Scientist: The target is an ArsR family transcriptional regulator from Serratia. The site is largely helical, with some strand residues and the amino terminus also taking part, and the binder is an antibody Fv, numbered sequentially along each chain.

Target sequence: MNENEIFKALADPTRRAIFEKLAIGSMNASALREGMQISQSAMSQHLAVLRHAGLVCEERQGRFVNYEVDPQGLALLARWLDKYRAFWPAQIDKLNILLKDMDQ

Starting Fv: VH: QVQLQQSGPRLVRPSQTLSLTCAISGDSVSSIDAFWSWIRQSPSRGLEWLGRTYYLGQWKNDYAVSVKSRITVNPDTSRNQFTLQLNSVTPEDTALYYCARTGPDEDEGRIIPFAYWGQGTLVTVSS VL: QSALTQPASVSGSPGQSITISCTGTSSDVGFEDSVNWYQQHPDKAPKVLLYEVSFRPSGVSSRFSGSKSGNTASLTISGLQAEDQADYHCSSRASDRTGVFGGGTKLTVL

Folding the sequences together gives this model.
Amino acid sequence: MNENEIFKALADPTRRAIFEKLAIGSMNASALREGMQISQSAMSQHLAVLRHAGLVCEERQGRFVNYEVDPQGLALLARWLDKYRAFWPAQIDKLNILLKDMDQ
Amino acid sequence: QVQLQQSGPRLVRPSQTLSLTCAISGDSVSSIDAFWSWIRQSPSRGLEWLGRTYYLGQWKNDYAVSVKSRITVNPDTSRNQFTLQLNSVTPEDTALYYCARTGPDEDEGRIIPFAYWGQGTLVTVSS
Amino acid sequence: QSALTQPASVSGSPGQSITISCTGTSSDVGFEDSVNWYQQHPDKAPKVLLYEVSFRPSGVSSRFSGSKSGNTASLTISGLQAEDQADYHCSSRASDRTGVFGGGTKLTVL
């Protein structure tokens, strides 16, 4: 899995909604479908894309499958965000310097 | 550069608890992009992943089914280390124990499993 | 019992190519591209050779390549050299986020 696959997977609004539900807690595919107006086969395809990207993993409990967030995919996303966090503080600093100059 | 330095007793008696420590330099045990594992190696079983600890908003663990009832892996943020505790050991737990780090590579944004390893600690379980 | 099956030993002469197999199930080797390979010389910790089937970390020779088909992954070493004599371990990340290893393969360079 890599950053490109993560962003491709999350570009779809339905897959973002699925991921956000799983961030609250693990659940099976039927529970994920509640309120989403998508077929069982569409849910299965979305989950496969999320699993391939490394954002979601399975936990089998007998014949039932629960899904949960995959911490390794989440760690890659977090690292990507961290890479650009410094940009925002630098822009705020430039604004603060400008504001101080205006007080003159 | 990340380096892992292990310490702990090399002889443990049956039914006691095996305890090992892995000290980390060049990274933080609480780094959001790092996963800290224990792996052991024996002639009869080869390499065997035991479990890990990691921080994603809160501390979490994953353990191998074979040892899940006996294992605990804990971080120690004040000393920048993590530990293995394996309870109720038997001679079958005799092995060379390694700590290891999994995390993203610097340039490609891909997870490299077990990219850094400690030096290994041979633990013998016998009377 | 190791979770993944590797041959116990392989051998080859310098300059030849050899292949080491790693067979698992649809829940590990067959589950996405999570297969890794480690080289281990005597009395040393394992070293990452390949990850995600075929990616090489910086510093690993292009003589090492990997592939996967179904539930079987393969490590190929081309242009075999004396320094390649070592143990080789495959691992996979199971669908439940646990790690599994093969039994290891001893490579002898003749």
């Amino acid at each position: 899995m890599n950053e490109n696959e993560i962003f491709k997977a999350l570009a779809d609004p339905t897959r973002r909604a699925i991921f956000e539900k799983l961030a609250i807690g693990s659940m099976n595919a039927s529970a994920l479908r509640e309120g989403m107006q998508i077929s069982q086969s569409a849910m299965s395809q979305h989950l496969a894309v999320l699993r391939h990207a490394g954002l979601v993993c399975e936990e089998r409990q007998g014949r039932f499958v629960n899904y949960e967030v995959d911490p390794q995919g989440l760690a890659l996303l977090a690292r990507w965000l961290d890479k650009y966090r410094a940009f925002w503080p630098a822009q705020i600093d430039k604004l603060n310097i400008l504001l101080k100059d205006m007080d003159q | 550069q990340v380096q892992l330095q292990q310490s702990g007793p090399r002889l443990v008696r049956p039914s006691q608890t095996l305890s090992l420590t892995c000290a980390i330099s060049g990274d933080s045990v609480s780094s959001i992009d790092a996963f800290w594992s224990w792996i052991r190696q024996s002639p009869s079983r080869g390499l065997e992943w035991l479990g890990r600890t990691y921080y994603l908003g809160q501390w979490k663990n994953d353990y191998a089914v074979s040892v899940k009832s006996r294992i605990t892996v804990n971080p120690d943020t004040s000393r920048n280390q993590f530990t293995l505790q394996l309870n109720s050991v038997t001679p079958e737990d005799t092995a060379l124990y390694y700590c290891a780090r999994t995390g993203p590579d610097e340039d490609e944004g891909r997870i490299i499993p077990f990219a850094y390893w400690g030096q290994g600690t041979l633990v013998t379980v016998s009377s | 019992q190791s979770a993944l099956t590797q041959p116990a030993s392989v051998s080859g002469s310098p300059g030849q190519s050899i292949t080491i197999s790693c067979t698992g199930t649809s829940s590990d080797v067959g589950f996405e591209d999570s297969v890794n390979w480690y080289q281990q010389h005597p009395d040393k910790a394992p070293k990452v050779l390949l990850y995600e089937v075929s990616f090489r970390p910086s510093g690993v020779s292009s003589r090492f390549s990997g592939s996967k088909s179904g539930n079987t992954a393969s490590l190929t070493i081309s242009g075999l050299q004396a320094e390649d004599q070592a143990d080789y371990h495959c691992s996979s990340r199971a669908s439940d986020r646990t790690g599994v290893f093969g039994g290891g393969t001893k490579l002898t360079v003749l």

Colleague: Every structure here is a computed model, and each verdict on stronger, weaker or unchanged binding is likewise calculated rather than measured.

Scientist: Heavy-chain Ile32, in CDR-H1, rests against Ala78 on a target helix. What does Ile32Thr do?

Colleague: It ranks worse than the starting design, which remains the incumbent. The variant has no reliable predicted pose, so its contacts are unknown. Threonine keeps isoleucine's branching but is smaller and polar, and may cover the alanine's methyl group less well.

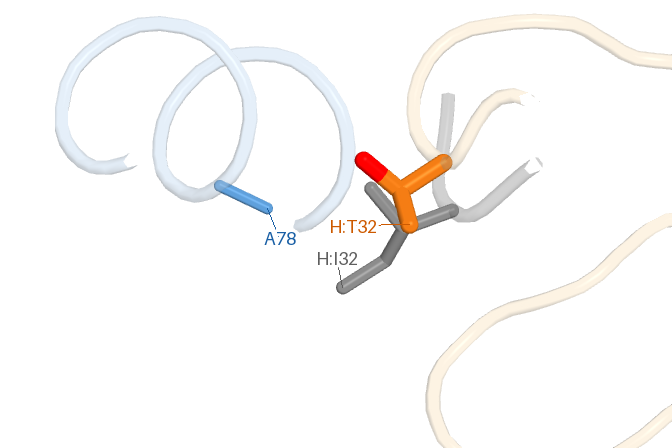
Heavy-chain Ile32Thr beside target Ala78, with the old side chain in gray, the new one in orange and the target residue in blue. Throughout, dashed lines are the polar contacts of just the one model drawn; a bond that most other predictions lack is treated as absent in the text.

Scientist: In CDR-H3, heavy-chain Arg110 lies against target Asn2. How does Arg110Met fare?

Colleague: That substitution is expected to reduce affinity, and the antibody's placement becomes uncertain. Methionine offers a long, flexible side chain without the charge or hydrogen-bond donors, which may matter beside the target's polar amino-terminal segment.

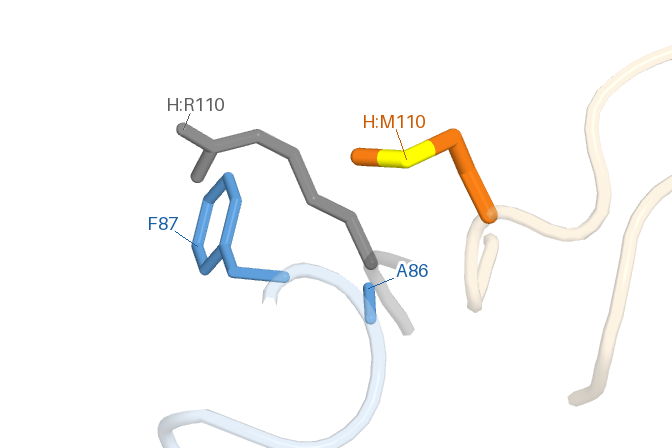
Heavy-chain Arg110Met, with the old binder superimposed on the new pose and target Ala86 and Phe87 drawn.

Scientist: Heavy-chain Tyr54, in CDR-H2, contacts target Pro71. What about Tyr54Ala?

Colleague: It comes out behind in the prediction, without a trustworthy model of the complex. Aromatic rings often sit well against proline rings, and alanine probably leaves that surface uncovered.

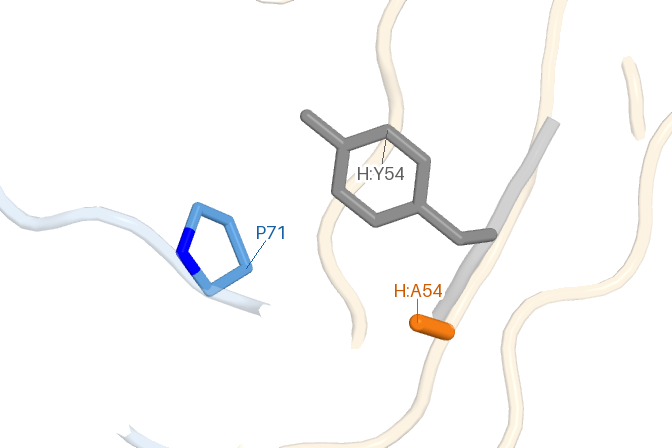
Heavy-chain Tyr54Ala next to target Pro71.

Scientist: Light-chain Arg97, in CDR-L3, touches target Cys57 and Pro71, forms a salt bridge with Glu68 and hydrogen-bonds to the backbone of Val69. What happens with Arg97Val?

Colleague: The variant ranks lower. Its binding geometry is unresolved, but a short hydrocarbon side chain can supply neither the salt bridge nor the hydrogen bond, a likely reason for the loss.

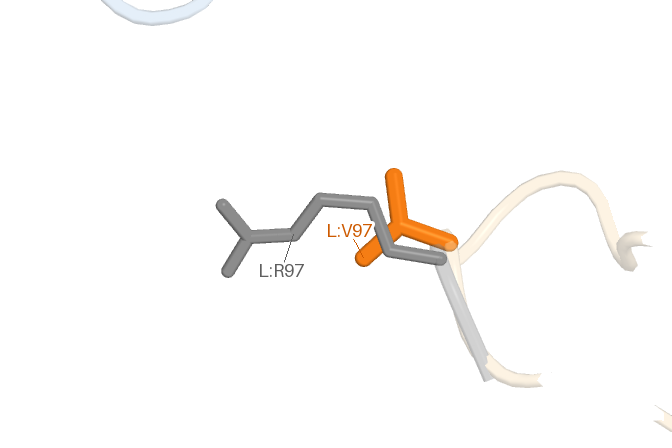
Light-chain Arg97Val, with the old binder overlaid on the new pose and no target residue near enough to draw.

Scientist: Light-chain Glu32, in CDR-L1, only grazes target Arg51 and His52. Where does Glu32Ser land?

Colleague: About level with the incumbent, so it is not kept. Serine makes no consistent target contact, and elsewhere the backbone hydrogen bond from heavy-chain Asp105 to target Arg79 disappears. The glutamate seems to contribute little in this background.

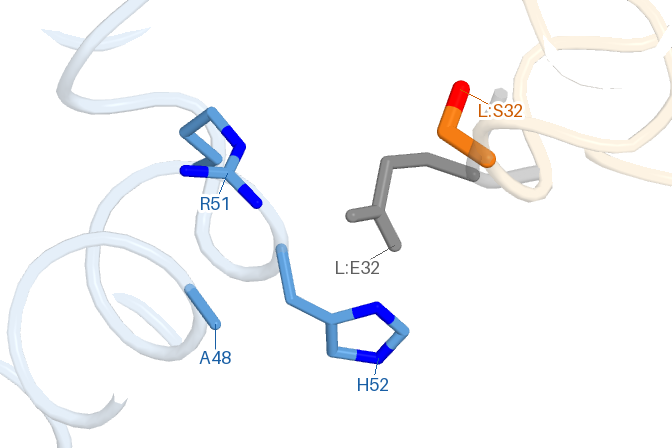
Light-chain Glu32Ser with target Ala48, Arg51 and His52.

Scientist: Light-chain Arg93, in CDR-L3, makes a salt bridge with target Asp70 and leans on Gln72. And Arg93Tyr?

Colleague: Reduced affinity is expected, and no dependable pose emerges. Tyrosine is bulky and can hydrogen-bond, but it is neutral, so losing the charge partner for target Asp70 is a plausible cause.

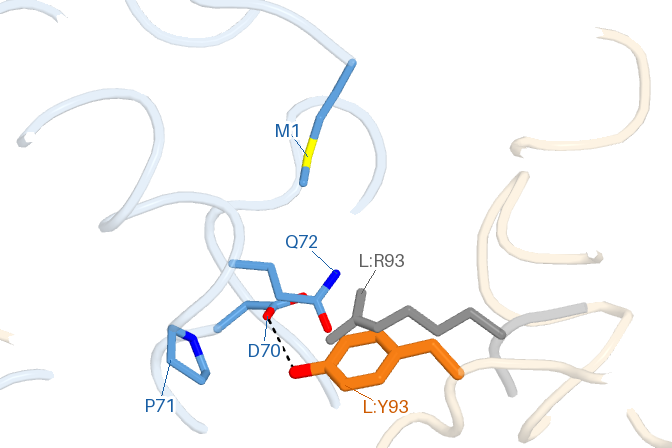
Light-chain Arg93Tyr among target Met1, Asp70, Pro71 and Gln72.

Scientist: Back at heavy-chain Ile32, over target Ala78, what does Ile32Leu give?

Colleague: A variant that ranks worse, with a placement too uncertain to read contacts from. Leucine matches isoleucine in size and hydrophobicity but branches farther from the backbone. Together with the threonine result, that suggests shape matters here as well as nonpolar character.

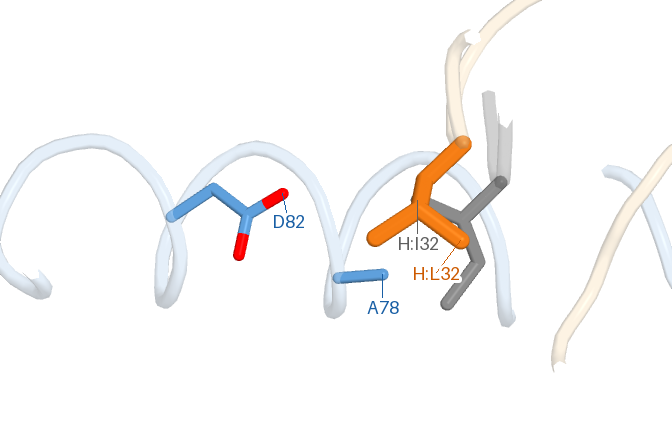
Heavy-chain Ile32Leu near target Ala78 and Asp82.

Scientist: Heavy-chain Tyr54Val puts a branched side chain where the ring meets target Pro71. How does it compare?

Colleague: It ranks lower than the incumbent, and the complex cannot be modelled with confidence. Valine, like alanine, presumably lacks the reach and flat face to cover the proline.

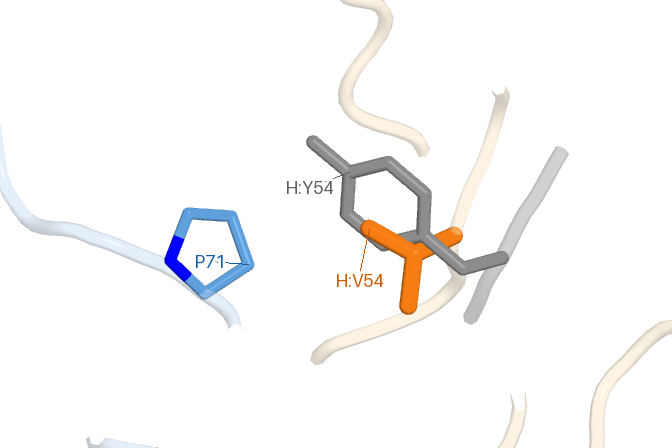
Heavy-chain Tyr54Val beside target Pro71.

Scientist: Heavy-chain Arg110Gly removes the side chain that meets target Asn2. What is the result?

Colleague: This one comes out behind in the prediction, with no settled orientation on the target. Glycine may loosen the loop, but since methionine also ranks worse, the simpler inference is that arginine's polar tip is useful.

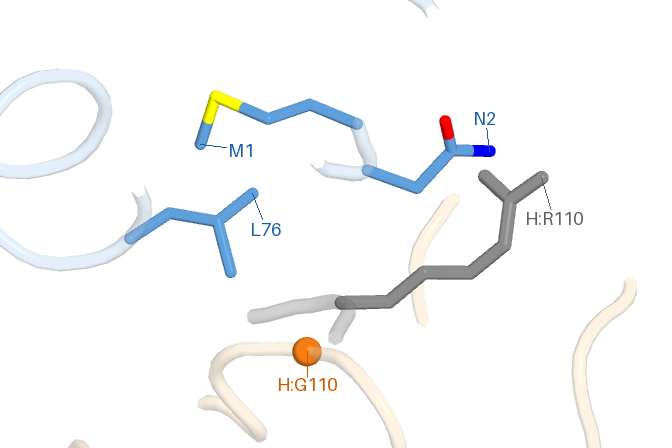
Heavy-chain Arg110Gly with target Met1, Asn2 and Leu76.

Scientist: Light-chain Asp96, in CDR-L3, makes only a glancing contact with Glu58 on a target strand. What does Asp96Gly do?

Colleague: It ranks better and becomes the incumbent. The glycine forms a backbone-to-backbone hydrogen bond with target Glu58. Removing a negative charge beside that acidic strand probably eases repulsion, and glycine's flexibility may help the backbones pair. Some packing is given up: heavy-chain Leu56 with target Leu74, light-chain Arg93 with target Gln72, and light-chain Arg97 with target Cys57.

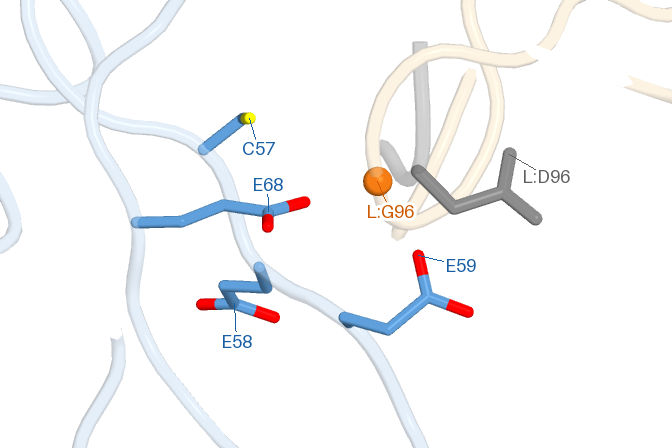
Light-chain Asp96Gly with target Cys57, Glu58, Glu59 and Glu68.

Scientist: With that glycine carried forward, how does heavy-chain Ile32Met fare at the contact with target Ala78?

Colleague: It is expected to reduce affinity. Methionine only brushes target Ala75 and Ala78, so its length brings no firm packing. All three replacements fit the idea that isoleucine's compact, nonpolar shape suits this patch of helix.

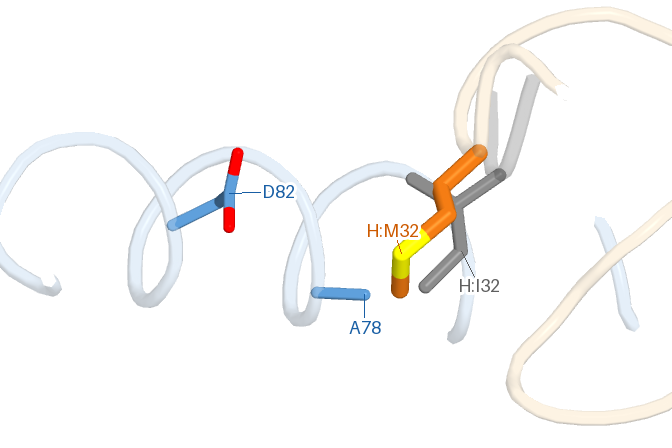
Heavy-chain Ile32Met near target Ala78 and Asp82.

Scientist: Heavy-chain Pro104, in CDR-H3, sits against target Arg79 in the incumbent. What about Pro104Val?

Colleague: The variant comes out ahead in the prediction and takes over as incumbent. Valine still lies against target Arg79, and the new contacts appear elsewhere. Heavy-chain Glu106 gains a salt bridge with that arginine, heavy-chain Gly109 hydrogen-bonds backbone to backbone with target Glu3, and heavy-chain Leu56 regains target Leu74. Releasing proline's ring constraint may let the loop settle more favorably while keeping a nonpolar contact.

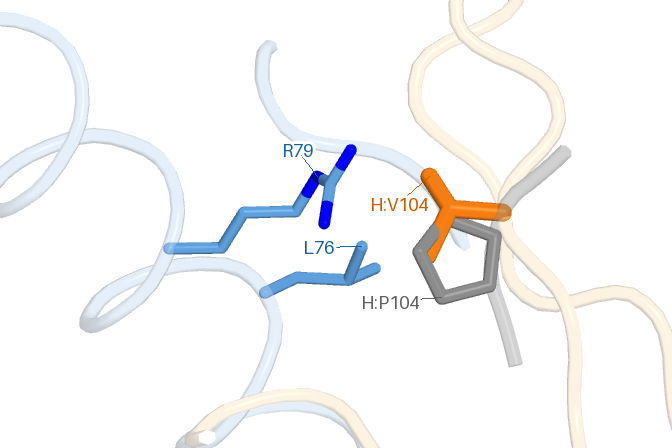
Heavy-chain Pro104Val with target Leu76 and Arg79.

Scientist: The incumbent now carries light-chain Asp96Gly and heavy-chain Pro104Val. Light-chain Gly99, in CDR-L3, has no persistent contact with the target. What happens with Gly99Tyr?

Colleague: It ranks higher and is carried forward with the other two. The tyrosine hydrogen-bonds to target Gln72, although heavy-chain Leu56 again loses target Leu74. The large side chain probably spans a gap that glycine leaves open, bringing a hydroxyl to the glutamine's amide.

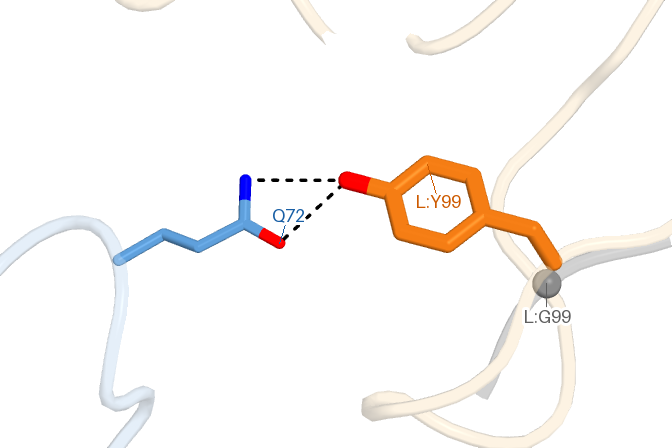
Light-chain Gly99Tyr beside target Gln72.

Scientist: In this incumbent, light-chain Arg97 lies along target Glu68 and Pro71, keeping its salt bridge to Glu68 and its hydrogen bond to the Val69 backbone. How does Arg97Gly do?

Colleague: It ranks worse. Glycine retains only a faint touch on target Cys57. As with valine, the likely cost is the loss of arginine's charge and hydrogen bonding. Glycine is favored one position earlier, but there it replaces an acid that hardly engages the target.

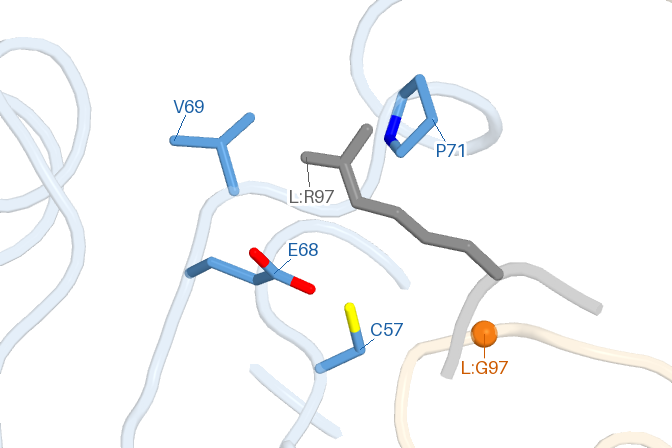
Light-chain Arg97Gly with target Cys57, Glu68, Val69 and Pro71.

Scientist: Heavy-chain Asp33, in CDR-H1, contacts target Arg79 and forms a salt bridge with it. Where does Asp33Gly rank?

Colleague: About the same, and the incumbent stays. The salt bridge is gone, and glycine just skims target Ala75. The contacts do not explain the tie, though heavy-chain Glu106 also pairs with target Arg79 in the incumbent and might make the aspartate dispensable.

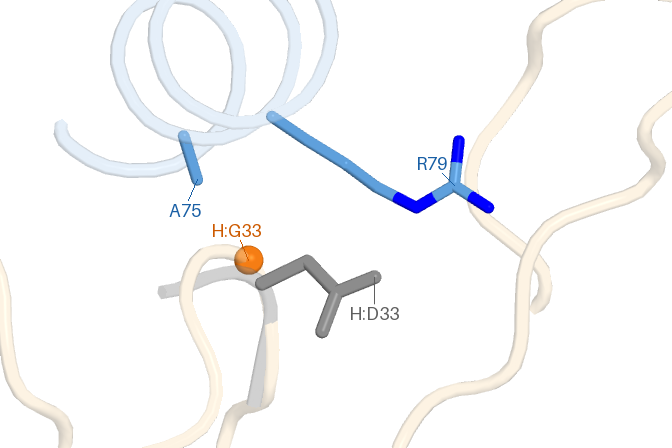
Heavy-chain Asp33Gly with target Ala75 and Arg79.

Scientist: Which design is best overall?

Colleague: The one combining heavy-chain Pro104Val with light-chain Asp96Gly/Gly99Tyr. It ranks far better than the start, and its interface is predicted with moderate confidence.

Its sequence: VH: QVQLQQSGPRLVRPSQTLSLTCAISGDSVSSIDAFWSWIRQSPSRGLEWLGRTYYLGQWKNDYAVSVKSRITVNPDTSRNQFTLQLNSVTPEDTALYYCARTGVDEDEGRIIPFAYWGQGTLVTVSS VL: QSALTQPASVSGSPGQSITISCTGTSSDVGFEDSVNWYQQHPDKAPKVLLYEVSFRPSGVSSRFSGSKSGNTASLTISGLQAEDQADYHCSSRASGRTYVFGGGTKLTVL

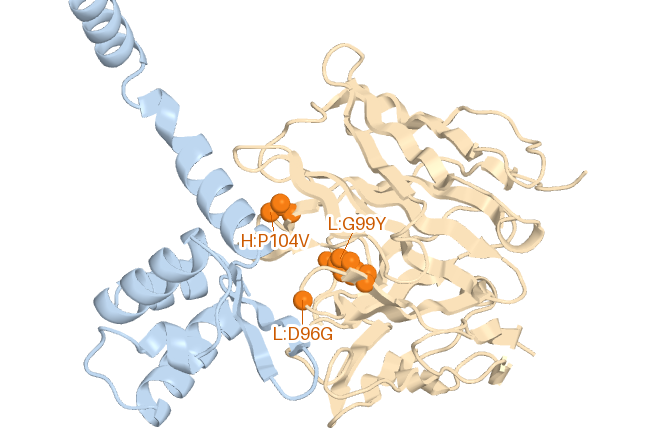
The whole final complex, with the target in pale blue, the binder in pale orange and the side chains that differ from the start as orange spheres.

Scientist: So what does this target want from a binder?

Colleague: The predictions favor well-fitted nonpolar cover on the target helix from Pro71 to Arg79. That means an aromatic ring at heavy-chain 54 over target Pro71, isoleucine at heavy-chain 32 over target Ala78, and valine rather than proline at heavy-chain 104 against target Arg79. Heavy-chain Phe35, Leu56 and Ile111 add packing in the model, though no variant tests them. Polar partners complete this face: heavy-chain Glu106 for target Arg79, and heavy-chain Arg52 and light-chain Tyr99 for target Gln72.

On the acidic side, they favor light-chain Arg93 and Arg97 opposite target Asp70 and Glu68, and glycine over aspartate at light-chain 96, although its hydrogen bond to target Glu58 is not among the final model's contacts. Heavy-chain Arg110 is preferred at the target's amino terminus. Heavy-chain 33 appears more tolerant, as does light-chain 32 in the starting design, but that glutamate engages target Arg51 and His52 in the final model, so the tolerance may not carry over.

The predictions argue against swapping the arginines at light-chain 93 and 97 or heavy-chain 110 for neutral residues, shrinking heavy-chain Tyr54, or reshaping heavy-chain Ile32, even to something as similar as leucine.